Mutating a nanobody against a DUF465 protein

The target is a DUF465 domain-containing protein from Undibacterium: MDRIASMLPDLIQDLENFQRVLSELAIEEFELRKIESALEARSAHPANFPDLAKKRAQVSALKEAAAHLHSRLSGRIEQRQRDLFDQMPTFH

The starting nanobody, numbered sequentially along its chain, is: EVQLQASGGGLVQAGGSLRLSCAASGRISLASAMAWFRQAPGKEREFVTAIRWYDGRASYTDSVKGRFTISRDNAKNTVYLEMNSLKPEDTAVYYCATGPVASGGGVIRPEEYDYWGQGTQVTVSS

Here is the predicted structure of the unmutated complex.
Amino acid sequence: MDRIASMLPDLIQDLENFQRVLSELAIEEFELRKIESALEARSAHPANFPDLAKKRAQVSALKEAAAHLHSRLSGRIEQRQRDLFDQMPTFH
Amino acid sequence: EVQLQASGGGLVQAGGSLRLSCAASGRISLASAMAWFRQAPGKEREFVTAIRWYDGRASYTDSVKGRFTISRDNAKNTVYLEMNSLKPEDTAVYYCATGPVASGGGVIRPEEYDYWGQGTQVTVSS
């Protein structure tokens, strides 16, 4: 019980951070896909987007952050499931 | 656009302590790293420490491990560098910087950081 209660604030914080990272990623990835599609179709030139390299780096960082937070959340959820199972009463 | 303001430098005797601050204006993405670099006269700028914004994981160059601690305050958009057991070889201008978290070992390279503060002087006398 105490171990489960002590883990809950960390789980909530990781979930909030994951949700925020996913929200940022959705916006930035959408804008980047629009730029890259225009460049691939040759309807725009890279000089039209002076921050393109920074935007690519930001999307890559957001994807990495999302993957790390997902992995941490999965681990915390798995530990909570094990802790709850270990505390369940045994009926005979 | 992010602007960084480093402060807290000064003159201190060997063995002493200082606390540097780096305040950011503007929005810092959770996928950012904030780092401290330093540059001694006649030397290239070198990596000291960095912290990932979203989880607070830190890395340190070997020469400062155990003596320096980086921390962050998300509410104030500020990172701190607590420097203890200072040595004359720690004398340098200390710069804070921020940029996207790089995959692999890119955290130590200055070119991975998009925004830089003007620096604060740390002088450690023997």
């Amino acid at each position: 019980m105490d171990r489960i209660a002590s883990m809950l604030p960390d789980l909530i914080q990781d979930l909030e951070n994951f949700q925020r990272v996913l929200s940022e990623l959705a916006i930035e990835e959408f804008e980047l896909r629009k730029i890259e599609s225009a460049l691939e179709a040759r309807s725009a030139h890279p000089a039209n987007f002076p921050d393109l390299a920074k935007k690519r780096a930001q999307v890559s960082a957001l994807k990495e952050a999302a993957a790390h937070l997902h992995s941490r959340l999965s681990g915390r959820i798995e530990q909570r499931q094990r802790d709850l199972f270990d505390q369940m009463p045994t009926f005979h | 656009e992010v602007q960084l303001q480093a402060s807290g430098g000064g003159l201190v005797q060997a063995g002493g302590s200082l606390r540097l601050s780096c305040a950011a204006s503007g929005r810092i993405s959770l996928a950012s790293a904030m780092a401290w670099f330093r540059q001694a006269p006649g030397k290239e700028r070198e990596f000291v420490t960095a912290i990932r914004w979203y989880d607070g994981r830190a890395s340190y160059t070997d020469s400062v491990k155990g003596r320096f601690t980086i921390s962050r305050d998300n509410a104030k958009n500020t990172v701190y560098l607590e420097m203890n057991s200072l040595k004359p070889e720690d004398t340098a201008v200390y710069y804070c910087a921020t940029g996207p978290v790089a995959s692999g070992g890119g955290v130590i390279r200055p070119e991975e950081y998009d925004y830089w503060g003007q620096g604060t002087q740390v002088t450690v006398s023997s």

All structures and binding effects described here are predicted by computation rather than measured.

Mutant 1. What happens when the binder's CDR2 changes from Y to N at position 54? Result: a predicted loss. Y54 lies against the target's A65, H68 and L69, and hydrogen-bonds to H68 and, through a backbone contact, to N17. The mutant cannot be placed reliably, perhaps because asparagine is too small and polar to cover that patch. The starting design remains the incumbent.

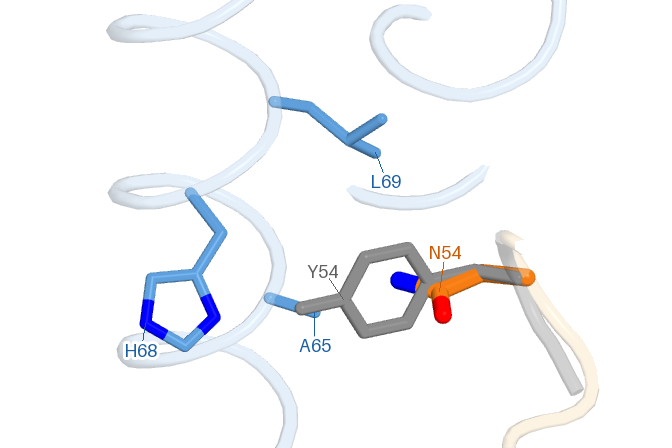
Y to N at position 54, overlaid on the earlier pose near target A65, H68 and L69, with the old side chain gray, the new one orange and target residues blue. Here and below, any dashes link polar atoms that lie close in one sampled model; a bond that most other predictions lack is treated as absent in the text.

Mutant 2. How does S to D at position 103, in CDR3, fare? Result: computed binding goes up, making this the incumbent. Serine only grazes the target's E64, and aspartate puts a like charge beside it, so the local contact does not explain the gain. Elsewhere, the binder's R27 gains a salt bridge to target E24 and its S29 settles against Q58, while its P100 leaves A57 and Q58. That rearrangement may be what helps.

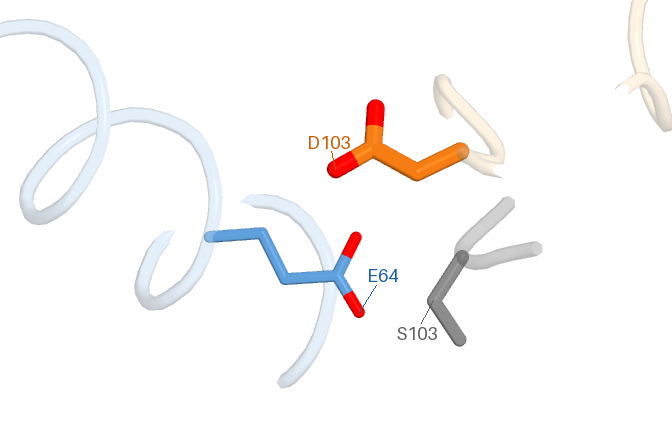
S to D at position 103, with target E64.

Mutant 3. Does A to S at position 31, in CDR1, matter? Result: predicted binding is much weaker, and the incumbent stays. Both side chains rest against the target's A61 and L62, so no lost contact accounts for the drop. The added hydroxyl may be unwelcome on this close, nonpolar surface.

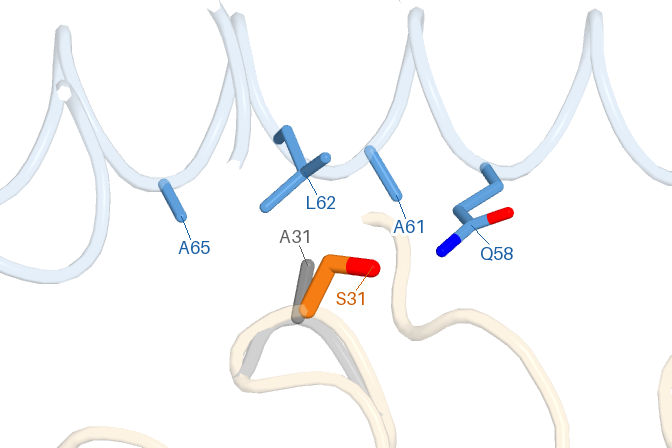
A to S at position 31, with target Q58, A61, L62 and A65.

Mutant 4. What about combining L to G at position 30, A to M at position 31 and Y to R at position 115? Result: a large predicted loss, with no trustworthy binding geometry. In the incumbent, L30 covers the target's R20 and V21, A31 meets A61 and L62, and Y115 brushes K54. Removing leucine's hydrophobic surface or crowding position 31 could hurt, but the effects cannot be separated.

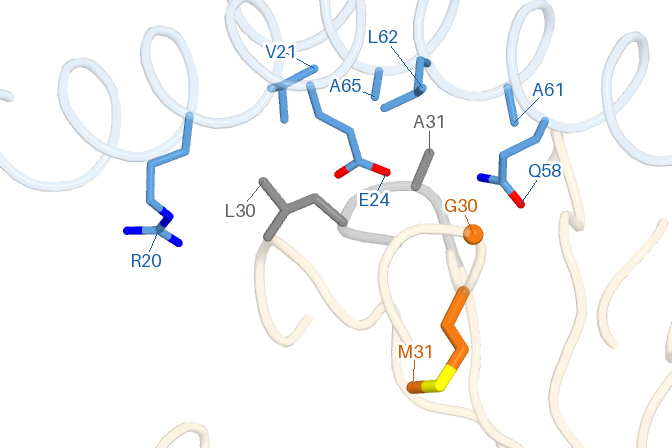
L to G at position 30 and A to M at position 31, overlaid on the earlier pose near target R20, V21, A61 and L62.

Mutant 5. What does S to N at position 29, in CDR1, do? Result: the mutant ranks far lower. The binder's S29 hydrogen-bonds to the target's E24 and Q58. Asparagine can also form hydrogen bonds, yet the complex becomes uncertain, suggesting that this site depends on size and geometry as well as polarity.

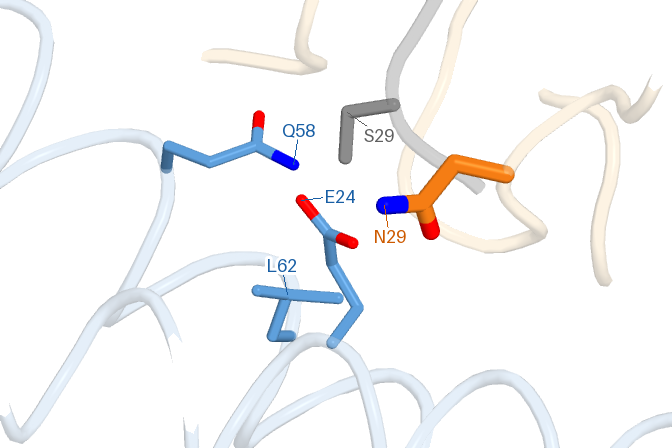
S to N at position 29, with target E24, Q58 and L62.

Mutant 6. And S to Y at position 29? Result: computed binding goes down. Tyrosine keeps a hydrogen bond to the target's E24 and lies against R20, V21 and L62, but it loses Q58 and the binder adopts a different pose. The ring probably cannot fit the original arrangement, and its new contacts do not appear to compensate.

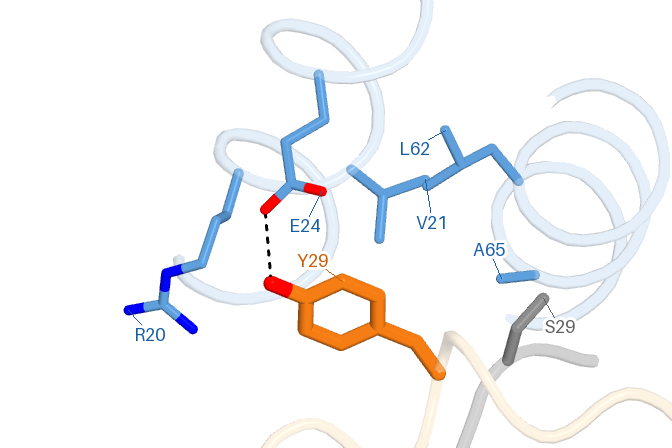
S to Y at position 29, with the old binder overlaid on the new pose near target R20, V21, E24 and L62.

Mutant 7. What follows from A to G at position 31? Result: a predicted gain, and a new incumbent. Glycine makes only glancing contact with the target's A61 and L62, where alanine sits firmly, and the binder's P100 regains target A57. Given serine's effect here, less bulk or more backbone freedom may let the loops seat better.

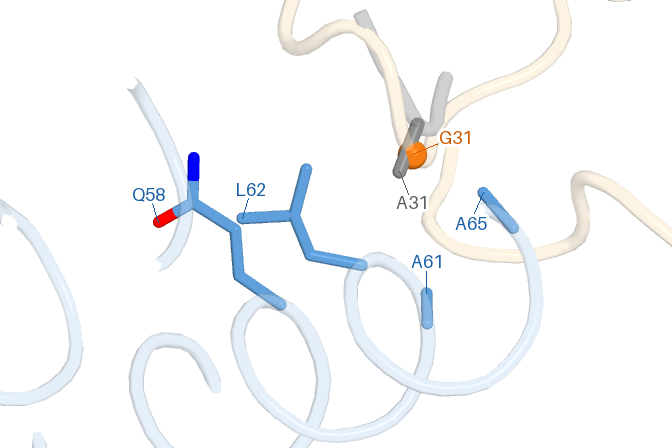
A to G at position 31, with target Q58, A61, L62 and A65.

Mutant 8. How do S to L at position 29, L to H at position 30 and Y to F at position 54 fare together? Result: they are predicted to be strongly deleterious. L29 touches the target's E24, E28 and Q58 without serine's hydrogen bonds. H30 adds a hydrogen bond to E24 but leaves V21. F54 stays on A65 and L69 but loses V21 and the hydrogen bond to H68. Any of these trades could contribute.

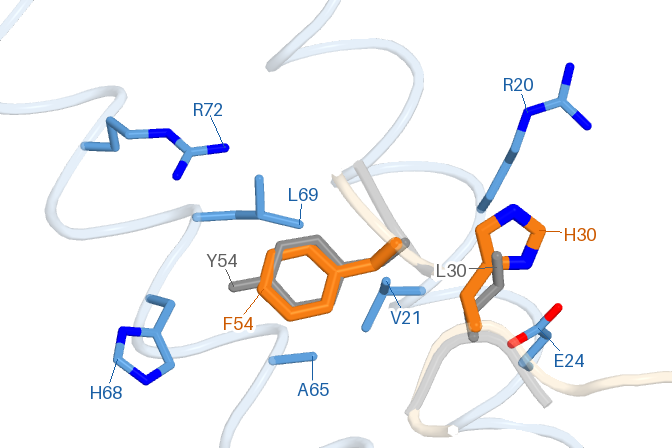
Y to F at position 54 and L to H at position 30, with target R20, V21, E24, A65, H68 and L69.

Mutant 9. What is the effect of P to F at position 100, in CDR3? Result: computed binding falls sharply, so the incumbent stands. Proline rests on the target's A57, whereas the mutant has no dependable placement. The exchange adds bulk and frees the backbone, but the contacts do not reveal why it costs so much in this sequence.

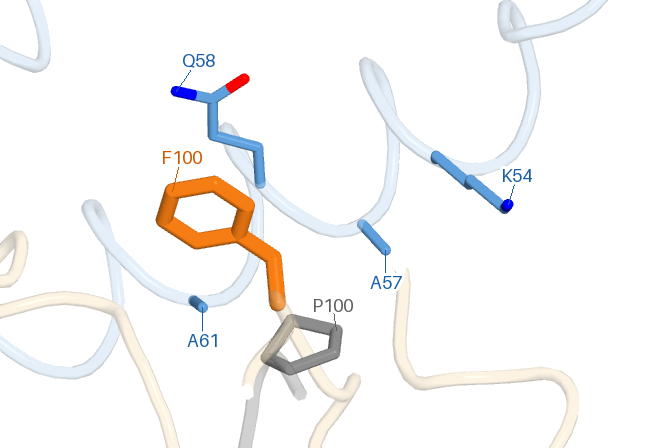
P to F at position 100, with target K54, A57, Q58 and A61.

Mutant 10. Does A to T at position 58, in the binder's CDR2, change anything? Result: it is predicted to be neutral and is not carried forward. Neither residue makes steady contact with the target, which probably explains the tolerance.

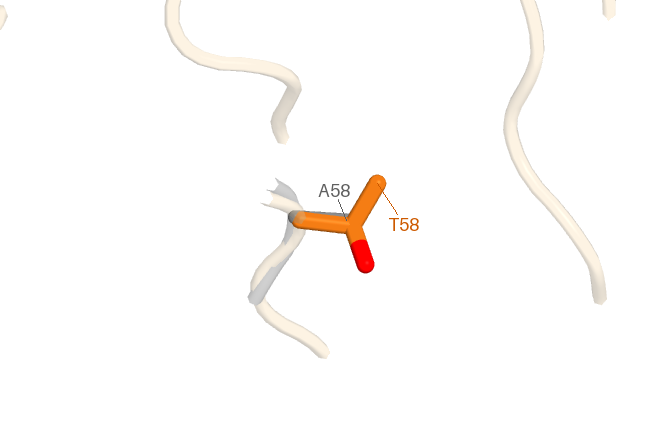
A to T at position 58, with no target residue close enough to draw.

Mutant 11. What about R to L at position 52, R to S at position 57 and P to F at position 100 together? Result: predicted binding is stronger, and all three enter the incumbent. Both binder arginines sit near the target's R72, with R57 also near R76, and their replacements make no steady contact. F100 spreads across target K54, A57 and Q58, where proline meets only A57. The binder's A102 also gains target A65, while its Y54 loses V21. Since F100 alone ranks far lower, relief of charge repulsion may be what lets the ring contribute, though neither arginine mutation is tested singly.

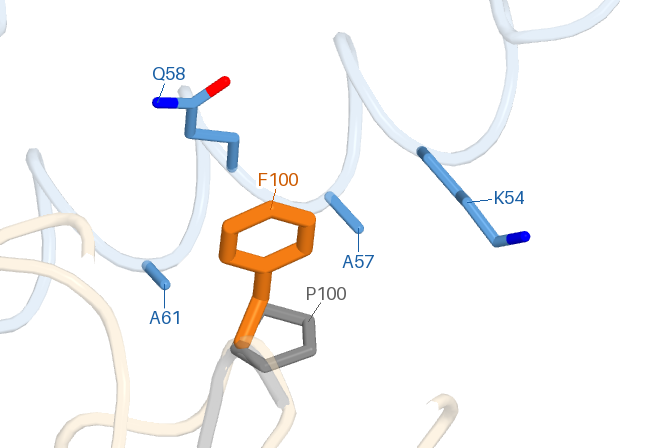
P to F at position 100, with target K54, A57, Q58 and A61.

Mutant 12. How does D to V at position 55, in CDR2, compare? Result: it ranks far below the incumbent. The binder's D55 forms a salt bridge with the target's R72. Valine cannot pair with that charge, and no reliable complex emerges, so the bridge is likely an anchor.

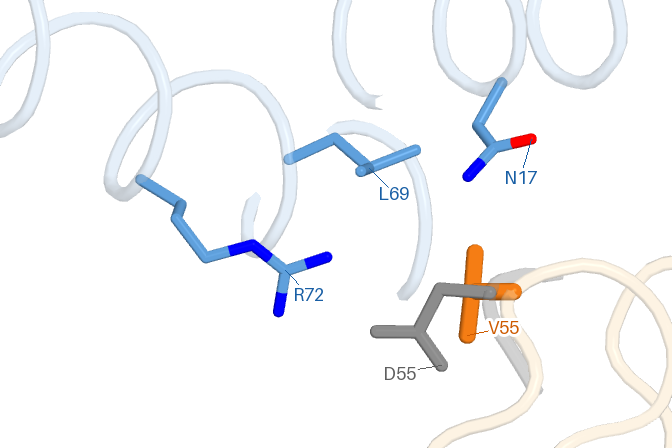
D to V at position 55, overlaid on the earlier pose near target N17, L69 and R72.

Mutant 13. What comes of G to L at position 31, D to R at position 55 and D to S at position 114? Result: a large predicted loss, with the binder's placement unresolved. Leucine adds bulk where glycine skims the target's A61 and L62, arginine replaces the acid paired with R72, and serine removes the acid beside K54. The first two echo earlier losses, but none is isolated here.

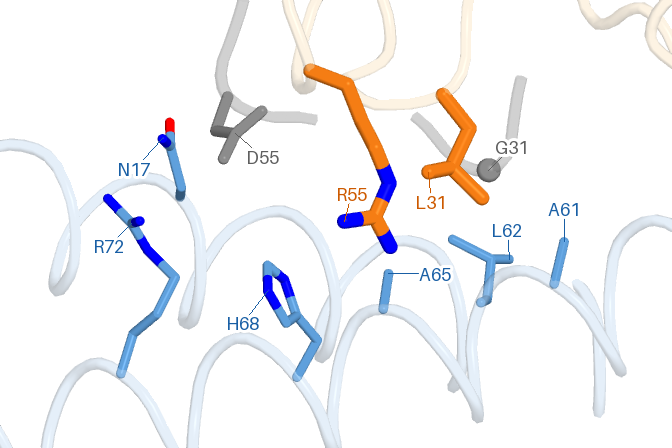
G to L at position 31 and D to R at position 55, with target A61, L62 and R72.

Mutant 14. What does S to H at position 29 bring? Result: predicted binding is weaker. In this incumbent, serine hydrogen-bonds to the target's E24 and nestles against Q58, while histidine only brushes them. The binder's L30 and A102 gain contact with target E24 and A61 respectively, apparently too little to compensate. Again, a small hydroxyl seems to fit best.

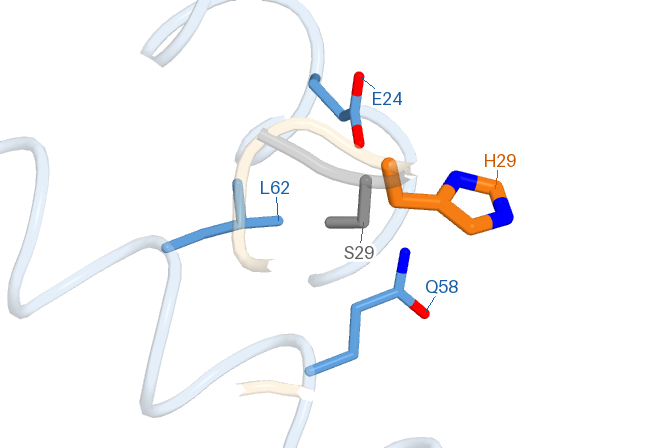
S to H at position 29, with target E24, Q58 and L62.

Mutant 15. Now what of S to V at position 29, F to H at position 100 and V to T at position 101? Result: the mutant ranks much lower, and its pose is uncertain. Valine lacks the hydroxyl that bonds to the target's E24, histidine is more polar than the ring covering K54, A57 and Q58, and threonine replaces a residue that scarcely reaches A61. Their individual shares are unknown.

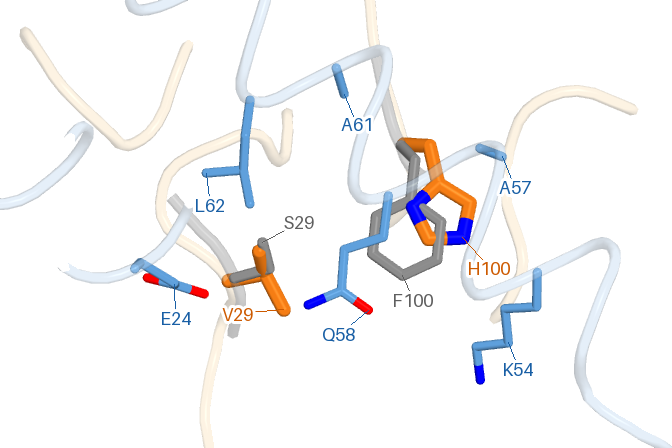
F to H at position 100 and S to V at position 29, with target E24, K54, A57 and Q58.

Mutant 16. Does D to H at position 103 make a difference? Result: computed binding is about unchanged, and D103 stays. Histidine rests against the target's E64, removing the like-charge pairing, and the binder's A102 gains target A61. These apparent advantages bring no clear gain, suggesting that an acid here is not essential and costs little.

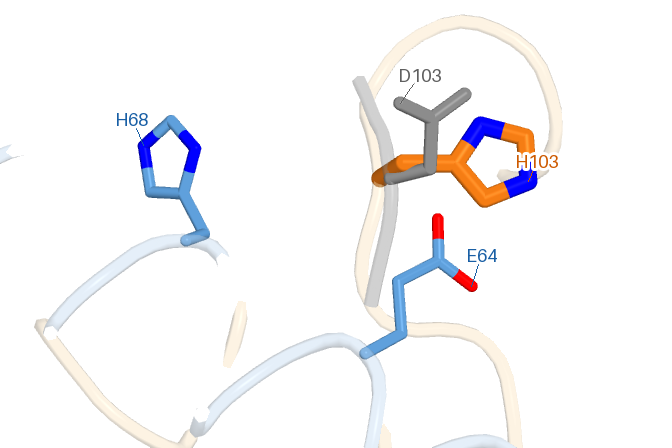
D to H at position 103, with target E64 and H68.

Mutant 17. What does Y to R at position 115, in CDR3, do alone? Result: it is predicted to be neutral, and the incumbent is kept. Tyrosine leans on the target's K54, while arginine puts a positive charge near it. This spot seems forgiving, which points to the CDR1 mutations in mutant 4, although the surrounding sequence differs.

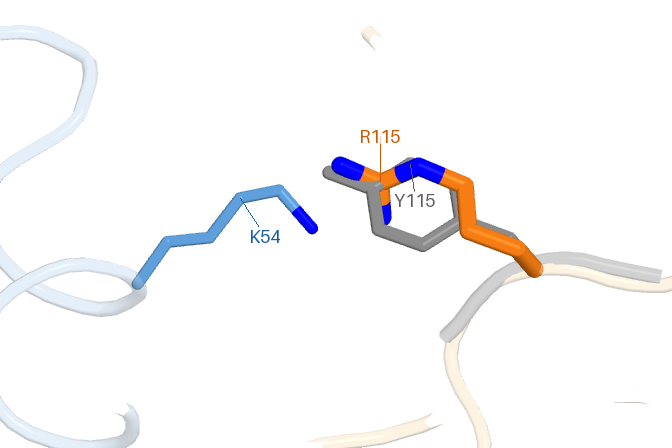
Y to R at position 115, with target K54.

Mutant 18. How do R to Y at position 27, S to K at position 29 and L to R at position 30 fare? Result: computed binding drops steeply, and no convincing pose is found. These CDR1 mutations replace the residues that supply a salt bridge and hydrogen bonds to the target's E24 and cover V21. R30 also brings positive charge toward target R20. Each is a plausible cause, and none is singled out.

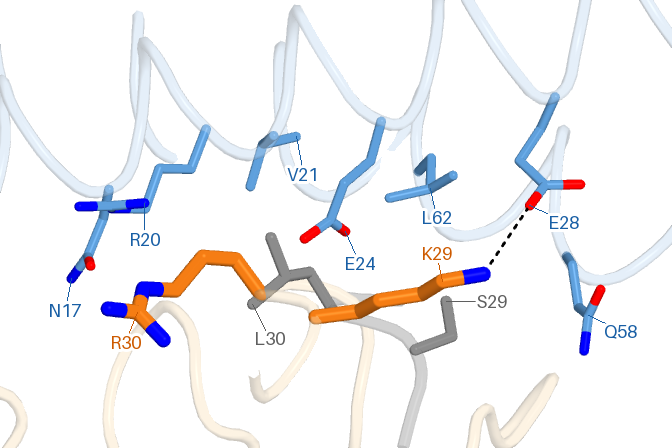
L to R at position 30 and S to K at position 29, with target R20, V21, E24 and Q58.

The best design is mutant 11, whose predicted binding is far stronger than the starting design's, with a confidently modelled interface. It carries G31, L52, S57, F100 and D103: EVQLQASGGGLVQAGGSLRLSCAASGRISLGSAMAWFRQAPGKEREFVTAILWYDGSASYTDSVKGRFTISRDNAKNTVYLEMNSLKPEDTAVYYCATGFVADGGGVIRPEEYDYWGQGTQVTVSS

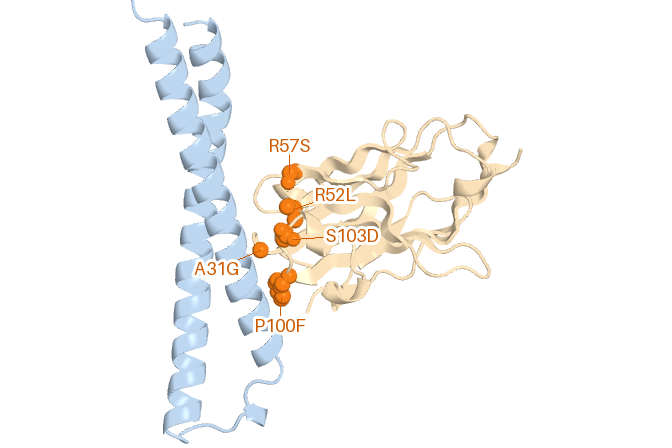
The final complex, with the target pale blue, the binder pale orange and side chains that differ from the start as orange spheres.

What does this target want from a binder? In CDR1, the predictions favor a small hydroxyl at position 29, beside target E24 and Q58, and glycine at position 31, over A61 and L62. The binder's R27 pairs with E24 and its L30 covers R20 and V21, though neither is tested alone.

In CDR2, they favor tyrosine at position 54, against target A65 and L69, and an acid at position 55 to pair with R72. Uncharged residues at positions 52 and 57 are favored as a package with CDR3's F100, which covers target K54, A57 and Q58. The binder's A102 rests on target E64 and A65, and its D114 on K54, while positions 58, 103 and 115 tolerate some variation.

The predictions argue against enlarging binder positions 29 or 31, putting a small polar residue at 54, losing the acid at 55, or introducing F100 while both arginines still face the target's R72.